Student: How does a binder grip a site that combines a tail of small residues, offering little but backbone, with a face of aromatic and charged side chains? My target is the bacterial sulfur carrier protein CysO.

Target sequence: MAVTVKIPSQLRTAAGGQTALAVSAGTVGEVLDALFAEHGELRARLSDDSGGLRRFVNVYVDGEDIRFGDGLQTPVPEGAEVQILPAVAGG

Starting minibinder: MLRLELPDSAALVPTPDGYEVSVHVLSFREKIMVKARPVDGDRMAHASVRLLPDASRRVRVRLDGREFRVRLRHRAAEEVVDAVVDQ

Tutor: It must satisfy backbone hydrogen bonds and cover nonpolar surface without stranding charges. Every structure and outcome here is computed, and none comes from measurement. Substitutions are always in the binder, and the residues they contact are the target's. Each step is compared with the parent, the best design so far.

Student: Take p.Arg3His, p.Ala10Tyr and p.Met44Trp. Arg3 has no steady contact, Ala10 lies against the tail's Leu85 and Ala87, and Met44 against Arg67 and Phe68. Is this worth synthesizing for tighter binding?

Tutor: No, it is predicted to bind worse, and no reliable complex emerges. Tyrosine may crowd the tail, but any of the substitutions could be responsible.

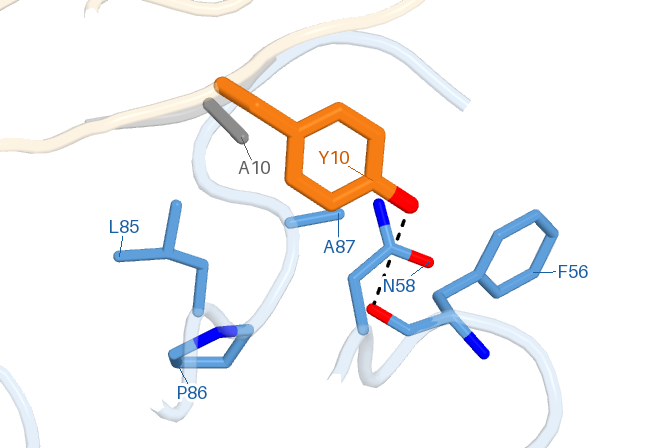
Binder p.Ala10Tyr near target Leu85, Pro86 and Ala87, with old side chains gray, new ones orange and target residues blue. Only one of the repeated predictions is pictured each time, with dashes for its possible hydrogen bonds; the text counts only contacts that most of the models share.

Student: Say we engineer p.Leu12Ile. Leu12 touches Ala87 and Ala89, and its backbone hydrogen-bonds with Val88 and Gly90. Gain, loss or no real change?

Tutor: No real change is predicted. Isoleucine loses Ala89 but keeps Ala87 and the backbone pairing, which may matter more.

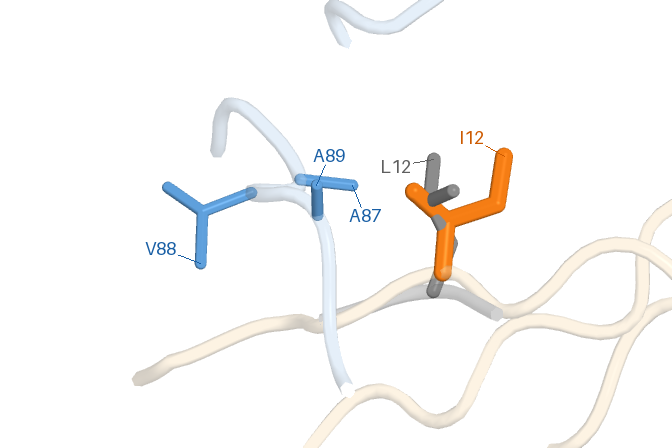
Binder p.Leu12Ile beside target Ala87, Val88 and Ala89.

Student: How does p.Leu12Val, at the same spot, alter recognition?

Tutor: Modelled recognition is essentially unchanged. The smaller valine keeps the same contacts as isoleucine, again suggesting that touching Ala89 is dispensable.

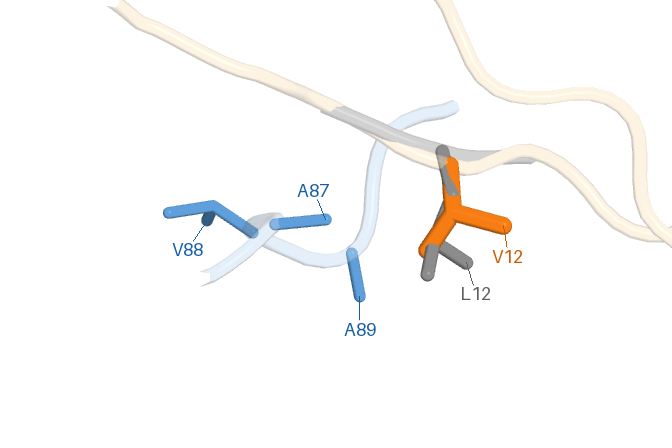
Binder p.Leu12Val beside target Ala87, Val88 and Ala89.

Student: Is p.Ala10Phe with p.Arg29Tyr worth making? Ala10 meets the tail, while Arg29 touches Gly63 and forms a salt bridge with Asp62.

Tutor: No, expect weaker binding. The model cannot place this binder confidently. Another ring at binder position 10 suggests crowding, though removing the arginine's charge confounds that reading.

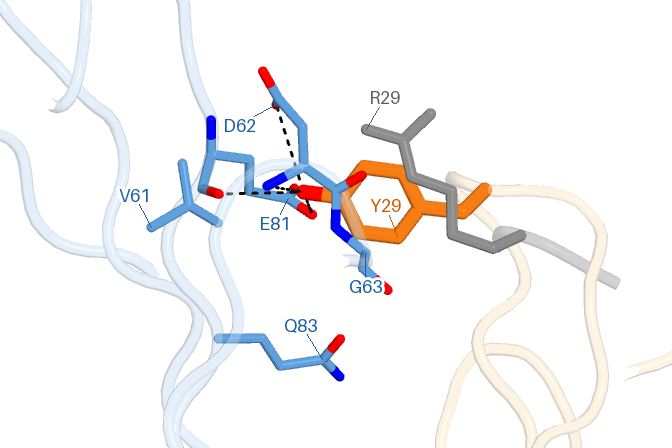
Binder p.Arg29Tyr near target Asp62 and Gly63.

Student: Suppose we combine p.Ala10Gly with p.Leu26Ile, where Leu26 rests on Tyr60. Gain or loss?

Tutor: A predicted loss, again without a trustworthy pose. Glycine removes the methyl group facing the tail and may loosen the binder's strand, but it isn't tested alone.

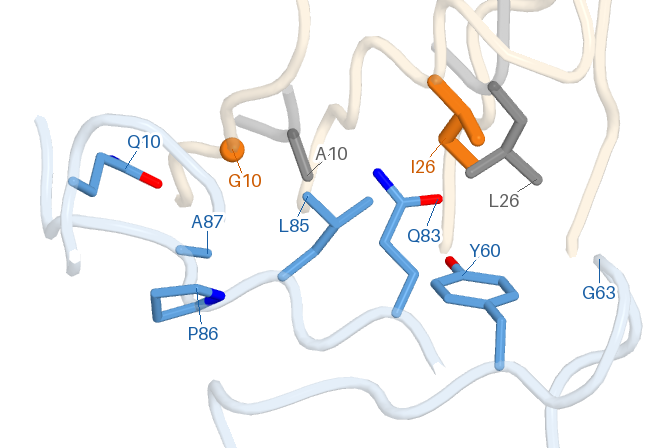
Binder p.Ala10Gly and p.Leu26Ile near target Tyr60, Leu85 and Ala87.

Student: What do p.Leu12Lys, p.Glu20Met and p.His24Phe do to recognition? Leu12 holds the tail, Glu20 pairs with Arg55, and His24 touches Asn58 and hydrogen-bonds to Tyr60.

Tutor: Predicted recognition worsens greatly, with no dependable pose. Putting charge beside the nonpolar tail while removing polar partners elsewhere offers several possible causes.

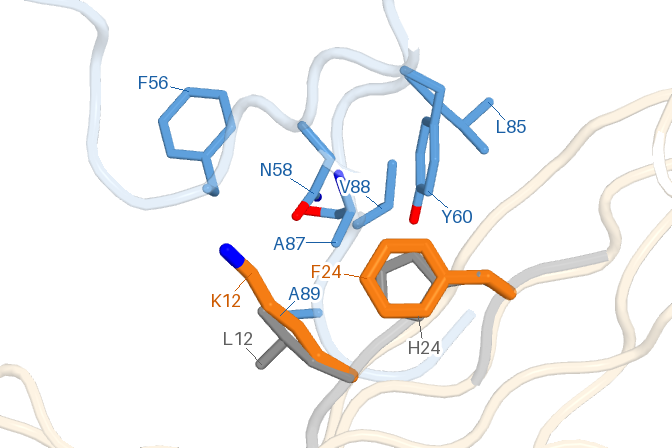
Binder p.Leu12Lys and p.His24Phe, laid onto the parent's pose, near target Asn58, Tyr60 and Ala87.

Student: Are p.Met33Asn, p.Lys35Phe and p.Arg37Gln worth synthesizing together? Met33 touches Phe68, Lys35 bonds with Asn58, Tyr60 and Asp65, and Arg37 sits near the like-charged Arg55 and Arg67.

Tutor: Probably not; predicted binding looks unchanged. Asn33 only grazes Tyr60, Phe35 lies against Asp65 and Phe68, and Gln37 hydrogen-bonds to Arg67. Relieved repulsion may offset the lysine's lost bonds.

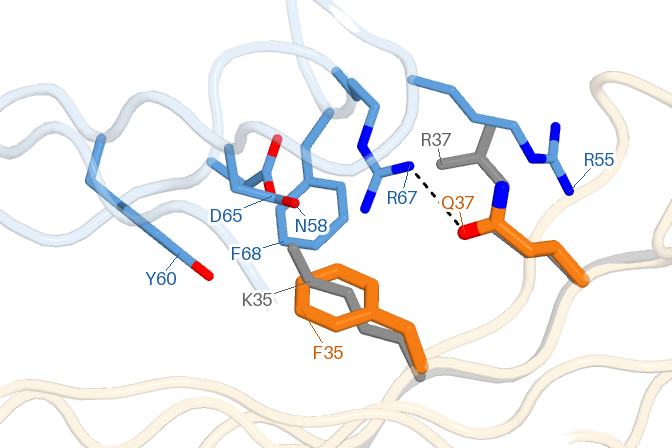
Binder p.Lys35Phe and p.Arg37Gln near target Asp65, Arg67 and Phe68.

Student: Say we introduce p.Ala11Gly, p.Leu12Gln and p.Leu26Ile. Ala11 brushes Ala87 and Val88, Leu12 holds the tail, and Leu26 meets Tyr60. Any change?

Tutor: None of note is predicted. Gly11 still brushes the tail, Gln12 keeps only the backbone pairing, and Ile26 adds Gly63, while binder Arg29 loses its salt bridge. Tolerating Ile26 here casts suspicion on Gly10 in the earlier pair.

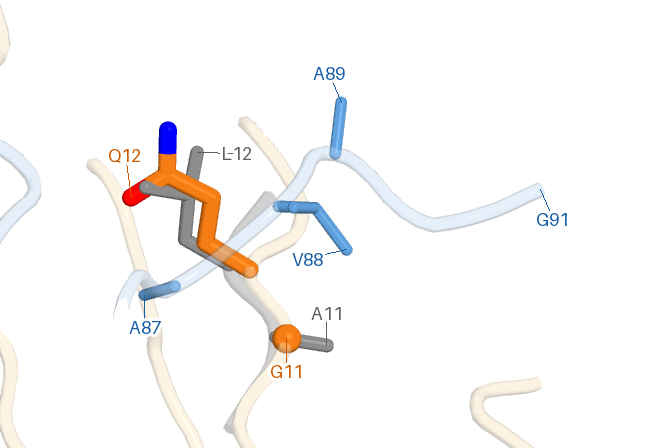
Binder p.Leu12Gln and p.Ala11Gly beside target Ala87, Val88 and Ala89.

Student: How does p.Phe28Tyr alter recognition? Phe28, in a loop, hardly reaches Glu81 and Gln83.

Tutor: Recognition improves in the prediction, making this the new parent. Tyr28 settles against Asp62 and Gly63, and binder Leu26 gains Gly63 and Leu85, although some polar contacts elsewhere disappear. A hydroxyl plausibly suits this acidic rim better than a bare ring.

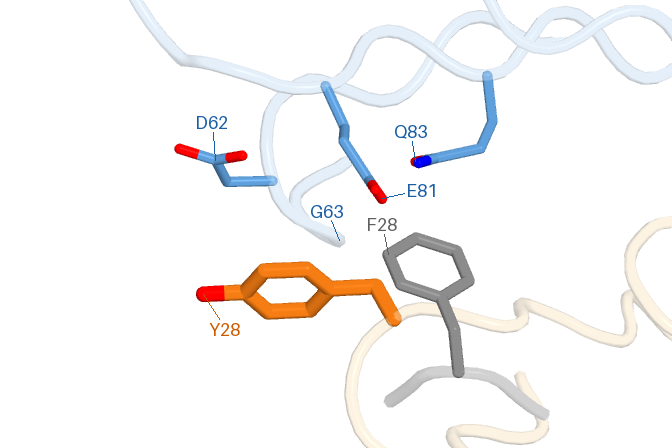
Binder p.Phe28Tyr among target Asp62, Gly63, Glu81 and Gln83.

Student: Is p.Leu12Phe worth making? Leu12 now touches Ala87, Val88 and Ala89.

Tutor: No, the model expects weaker binding. Phe12 keeps those contacts and adds Phe56, but binder His24 stops packing against Tyr60 and Leu26 leaves Leu85. The ring may shift the binder, though the contacts give no clear explanation.

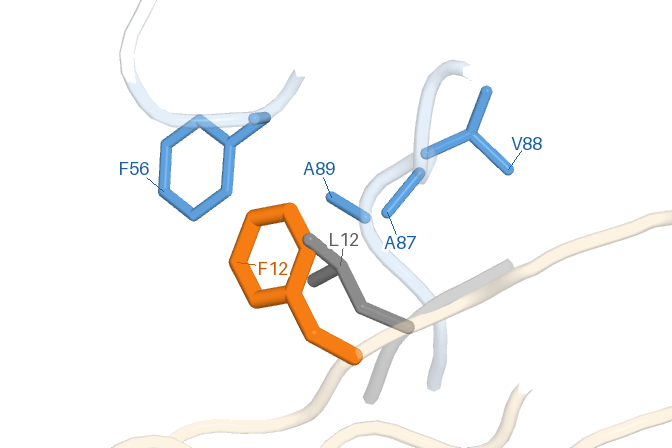
Binder p.Leu12Phe near target Phe56, Ala87, Val88 and Ala89.

Student: Consider p.Glu5Met, p.Leu26Arg and p.Val39Ile. Glu5 hydrogen-bonds to Ser9, Leu26 covers Tyr60, Gly63, Gln83 and Leu85, and Val39's backbone bonds to Arg55. Gain or loss?

Tutor: A large predicted loss. Ile39 keeps its bond, but Met5 has no steady partner. Arg26 retains Tyr60 and bonds to Gly63's backbone while abandoning Gln83 and Leu85. Charge may suit this partly nonpolar patch poorly, though its share is uncertain.

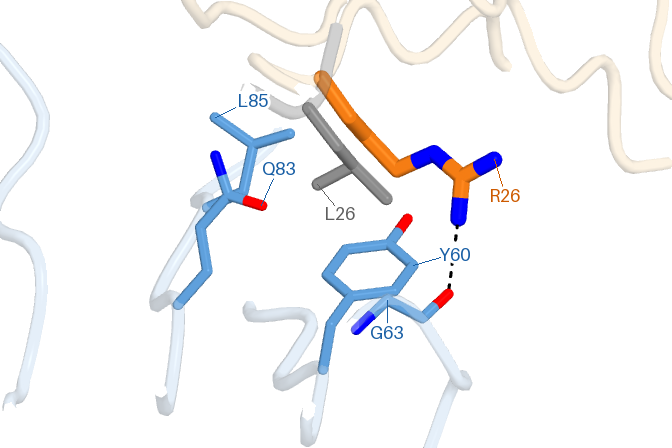
Binder p.Leu26Arg near target Tyr60, Gly63, Gln83 and Leu85.

Student: How do p.Ala11Leu, p.Leu12Phe and p.His46Arg affect recognition? Ala11 skims the tail, Leu12 lies along it, and His46 touches Phe68.

Tutor: Modelled recognition improves, and all three carry forward. Leu11 packs against Val88 and Gly90, Phe12 keeps the leucine's contacts, and Arg46 stays on Phe68. Since Phe12 alone fared worse, the benefit presumably comes from its companions or the combination.

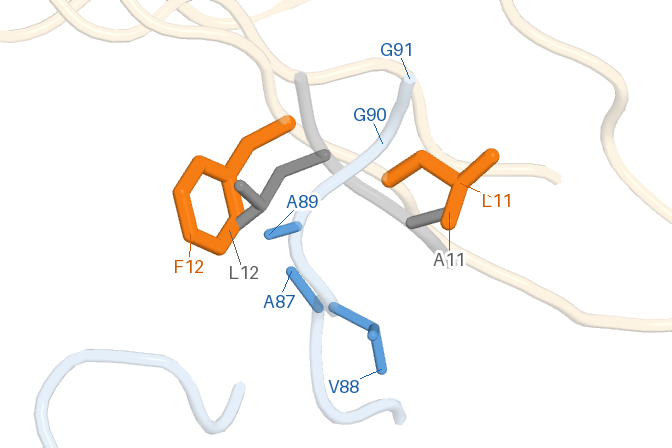
Binder p.Leu12Phe and p.Ala11Leu along the target tail from Ala87 to Gly91.

Student: Should I synthesize p.Ala10Gly with p.Asp42Glu? Ala10 touches Leu85 and Ala87, and Asp42 forms a salt bridge with Arg55.

Tutor: No, binding is predicted to weaken. Glu42 keeps the bridge and Gly10 still pairs with Val88's backbone, but the packing against Leu85 and Ala87 vanishes. The missing methyl is the likelier cause.

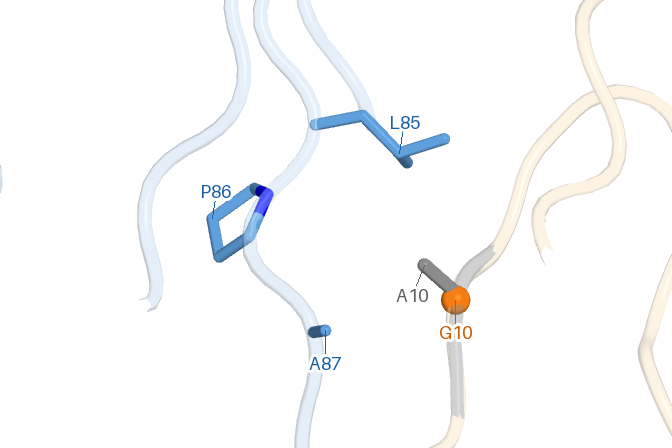
Binder p.Ala10Gly beside target Leu85, Pro86 and Ala87.

Student: Say we make p.Arg46Ser, where Arg46 lies on Phe68. Gain or loss?

Tutor: A computed loss. Serine still touches Phe68, while binder Ser27 loses its bonds to Glu81 and Gln83. Arginine's long, flat-ended side chain may cover the aromatic ring better.

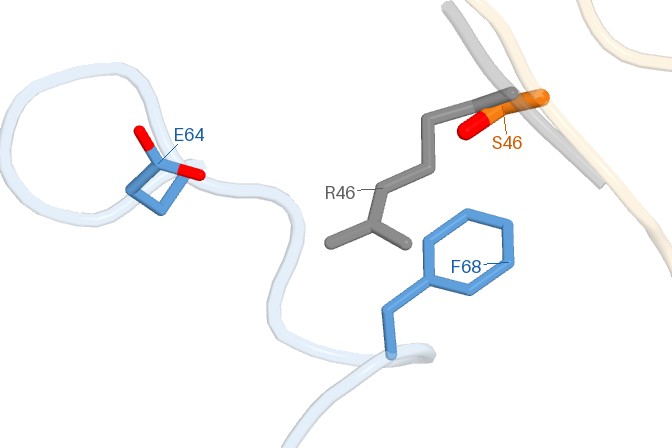
Binder p.Arg46Ser near target Glu64 and Phe68.

Student: What about recognition with p.Leu11Phe and p.Lys31Arg? Leu11 touches Val88 and Gly90, while Lys31 bonds to Gly63's backbone and pairs with Glu64.

Tutor: It worsens in the model. Both replacements keep those contacts, so the contacts don't explain the decline.

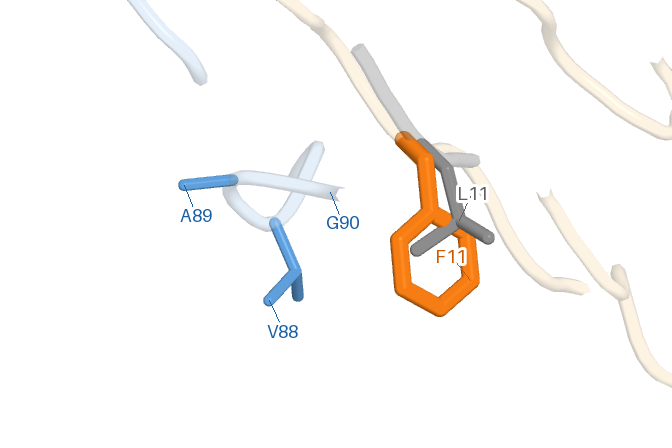
Binder p.Leu11Phe beside target Val88, Ala89 and Gly90.

Student: Is p.Arg60Val worth making? The binder's Arg60 has no steady contact.

Tutor: Probably not; expected binding is about the same. Valine makes no steady contact either, consistent with a position outside the interface.

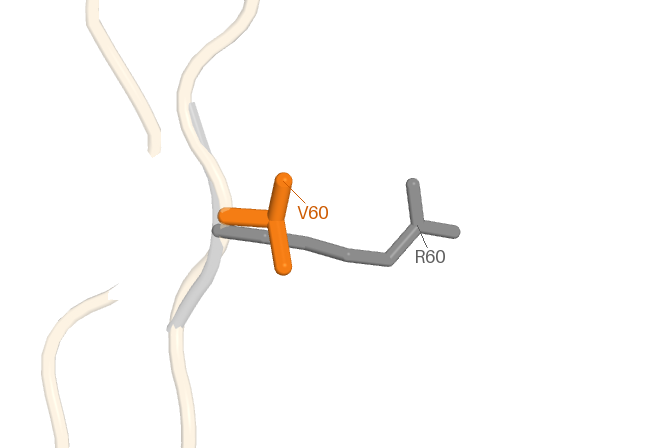
Binder p.Arg60Val, with no target residue close enough to draw.

Student: Suppose we pair p.Ser27Asn with p.Ala45Trp. Ser27 hydrogen-bonds to Glu81 and Gln83, and Ala45 scarcely meets Phe68. Gain or loss?

Tutor: A predicted gain, so this becomes the parent. Asn27 switches to Lys6, packing against it and bonding through the backbone, and Trp45 lies against Phe68. Binder Tyr28 also gains Glu81. Fuller aromatic coverage and a reseated loop could each contribute.

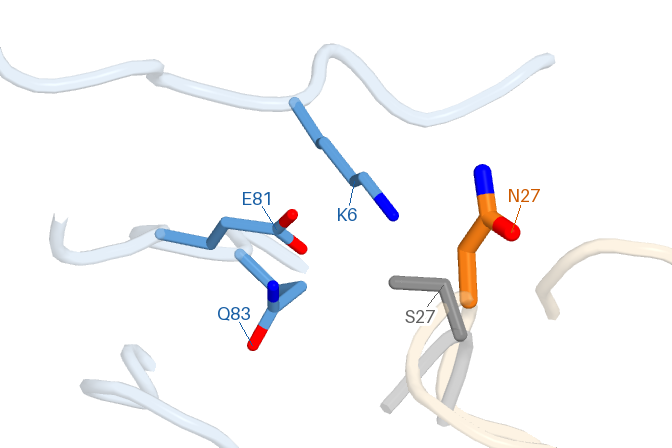
Binder p.Ser27Asn near target Lys6, Glu81 and Gln83.

Student: How do p.Tyr28Asn and p.Arg46Val alter recognition? Tyr28 spans Asp62, Gly63, Glu81 and Gln83, and Arg46 touches Phe68.

Tutor: Predicted recognition worsens sharply. Asn28 makes no steady contact, and although Val46 touches Phe68, binder Trp45 no longer does. Both shorter side chains probably leave target surface uncovered.

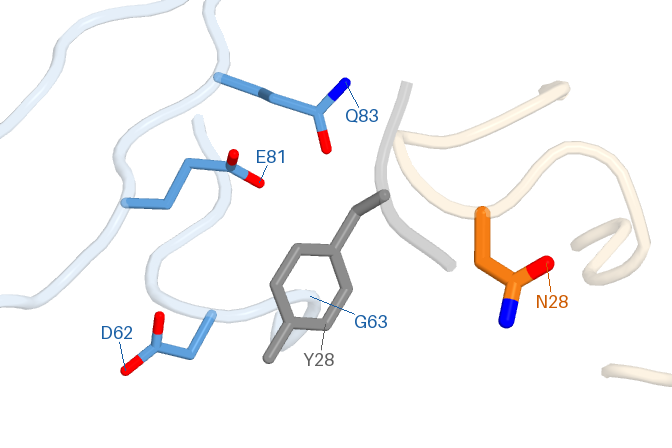
Binder p.Tyr28Asn near target Asp62, Gly63, Glu81 and Gln83.

Student: Is p.Lys31Arg with p.Arg46Lys worth synthesizing? Lys31 engages Gly63 and Glu64, and Arg46 meets Phe68.

Tutor: No, it is expected to bind worse. Arg31 keeps the polar bonds but stops packing against Gly63. Lys46 stays on Phe68, but binder Trp45 loses it. Shape seems to matter beyond charge, though neither substitution is isolated.

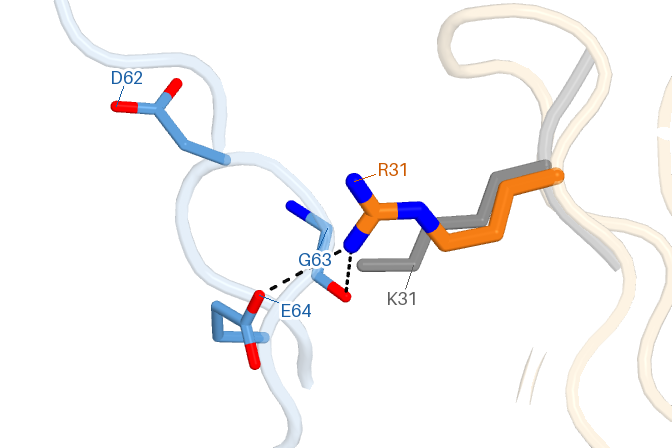
Binder p.Lys31Arg near target Asp62, Gly63 and Glu64.

Student: Which design comes out best overall?

Tutor: The one carrying p.Ala11Leu, p.Leu12Phe, p.Ser27Asn, p.Phe28Tyr, p.Ala45Trp and p.His46Arg. It is predicted to bind far better than the start, with a confidently modelled interface.

Final sequence: MLRLELPDSALFVPTPDGYEVSVHVLNYREKIMVKARPVDGDRMWRASVRLLPDASRRVRVRLDGREFRVRLRHRAAEEVVDAVVDQ

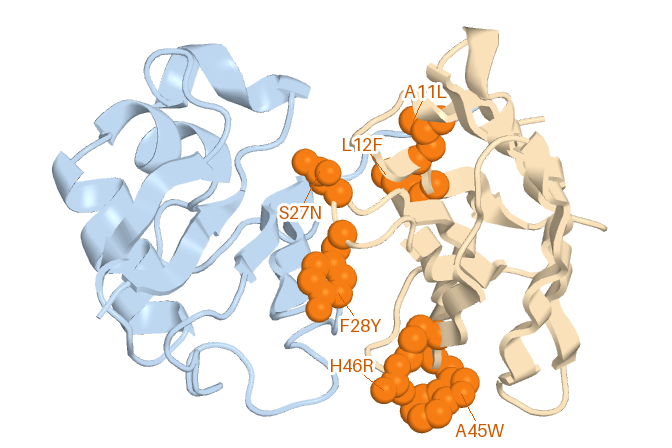
The final complex, with the target pale blue, the binder pale orange and side chains that differ from the start as orange spheres.

Student: So what does CysO want from a binder?

Tutor: The predictions favor a strand that pairs with the backbone of the target's Val88 and Gly90. On that binder strand, they favor alanine at 10 and, in combination, leucine at 11 with phenylalanine at 12. Position 12 otherwise tolerates several uncharged side chains.

Across the target's face, they favor binder Tyr28 on the acidic rim, a branched nonpolar residue at 26 against Tyr60, and Arg46 on Phe68. Trp45 beside it and Asn27 against target Lys6 are supported only as a pair. Binder His24, Lys31 and Lys35 supply polar bonds, although Lys35 appears replaceable alongside other substitutions.

In the binder, the predictions argue against shrinking Arg46 or adding Phe12 alone. Less certainly, because these came with other substitutions, they disfavor glycine or rings at 10, positive charge at 12 or 26, a short side chain at 28, and arginine at 31.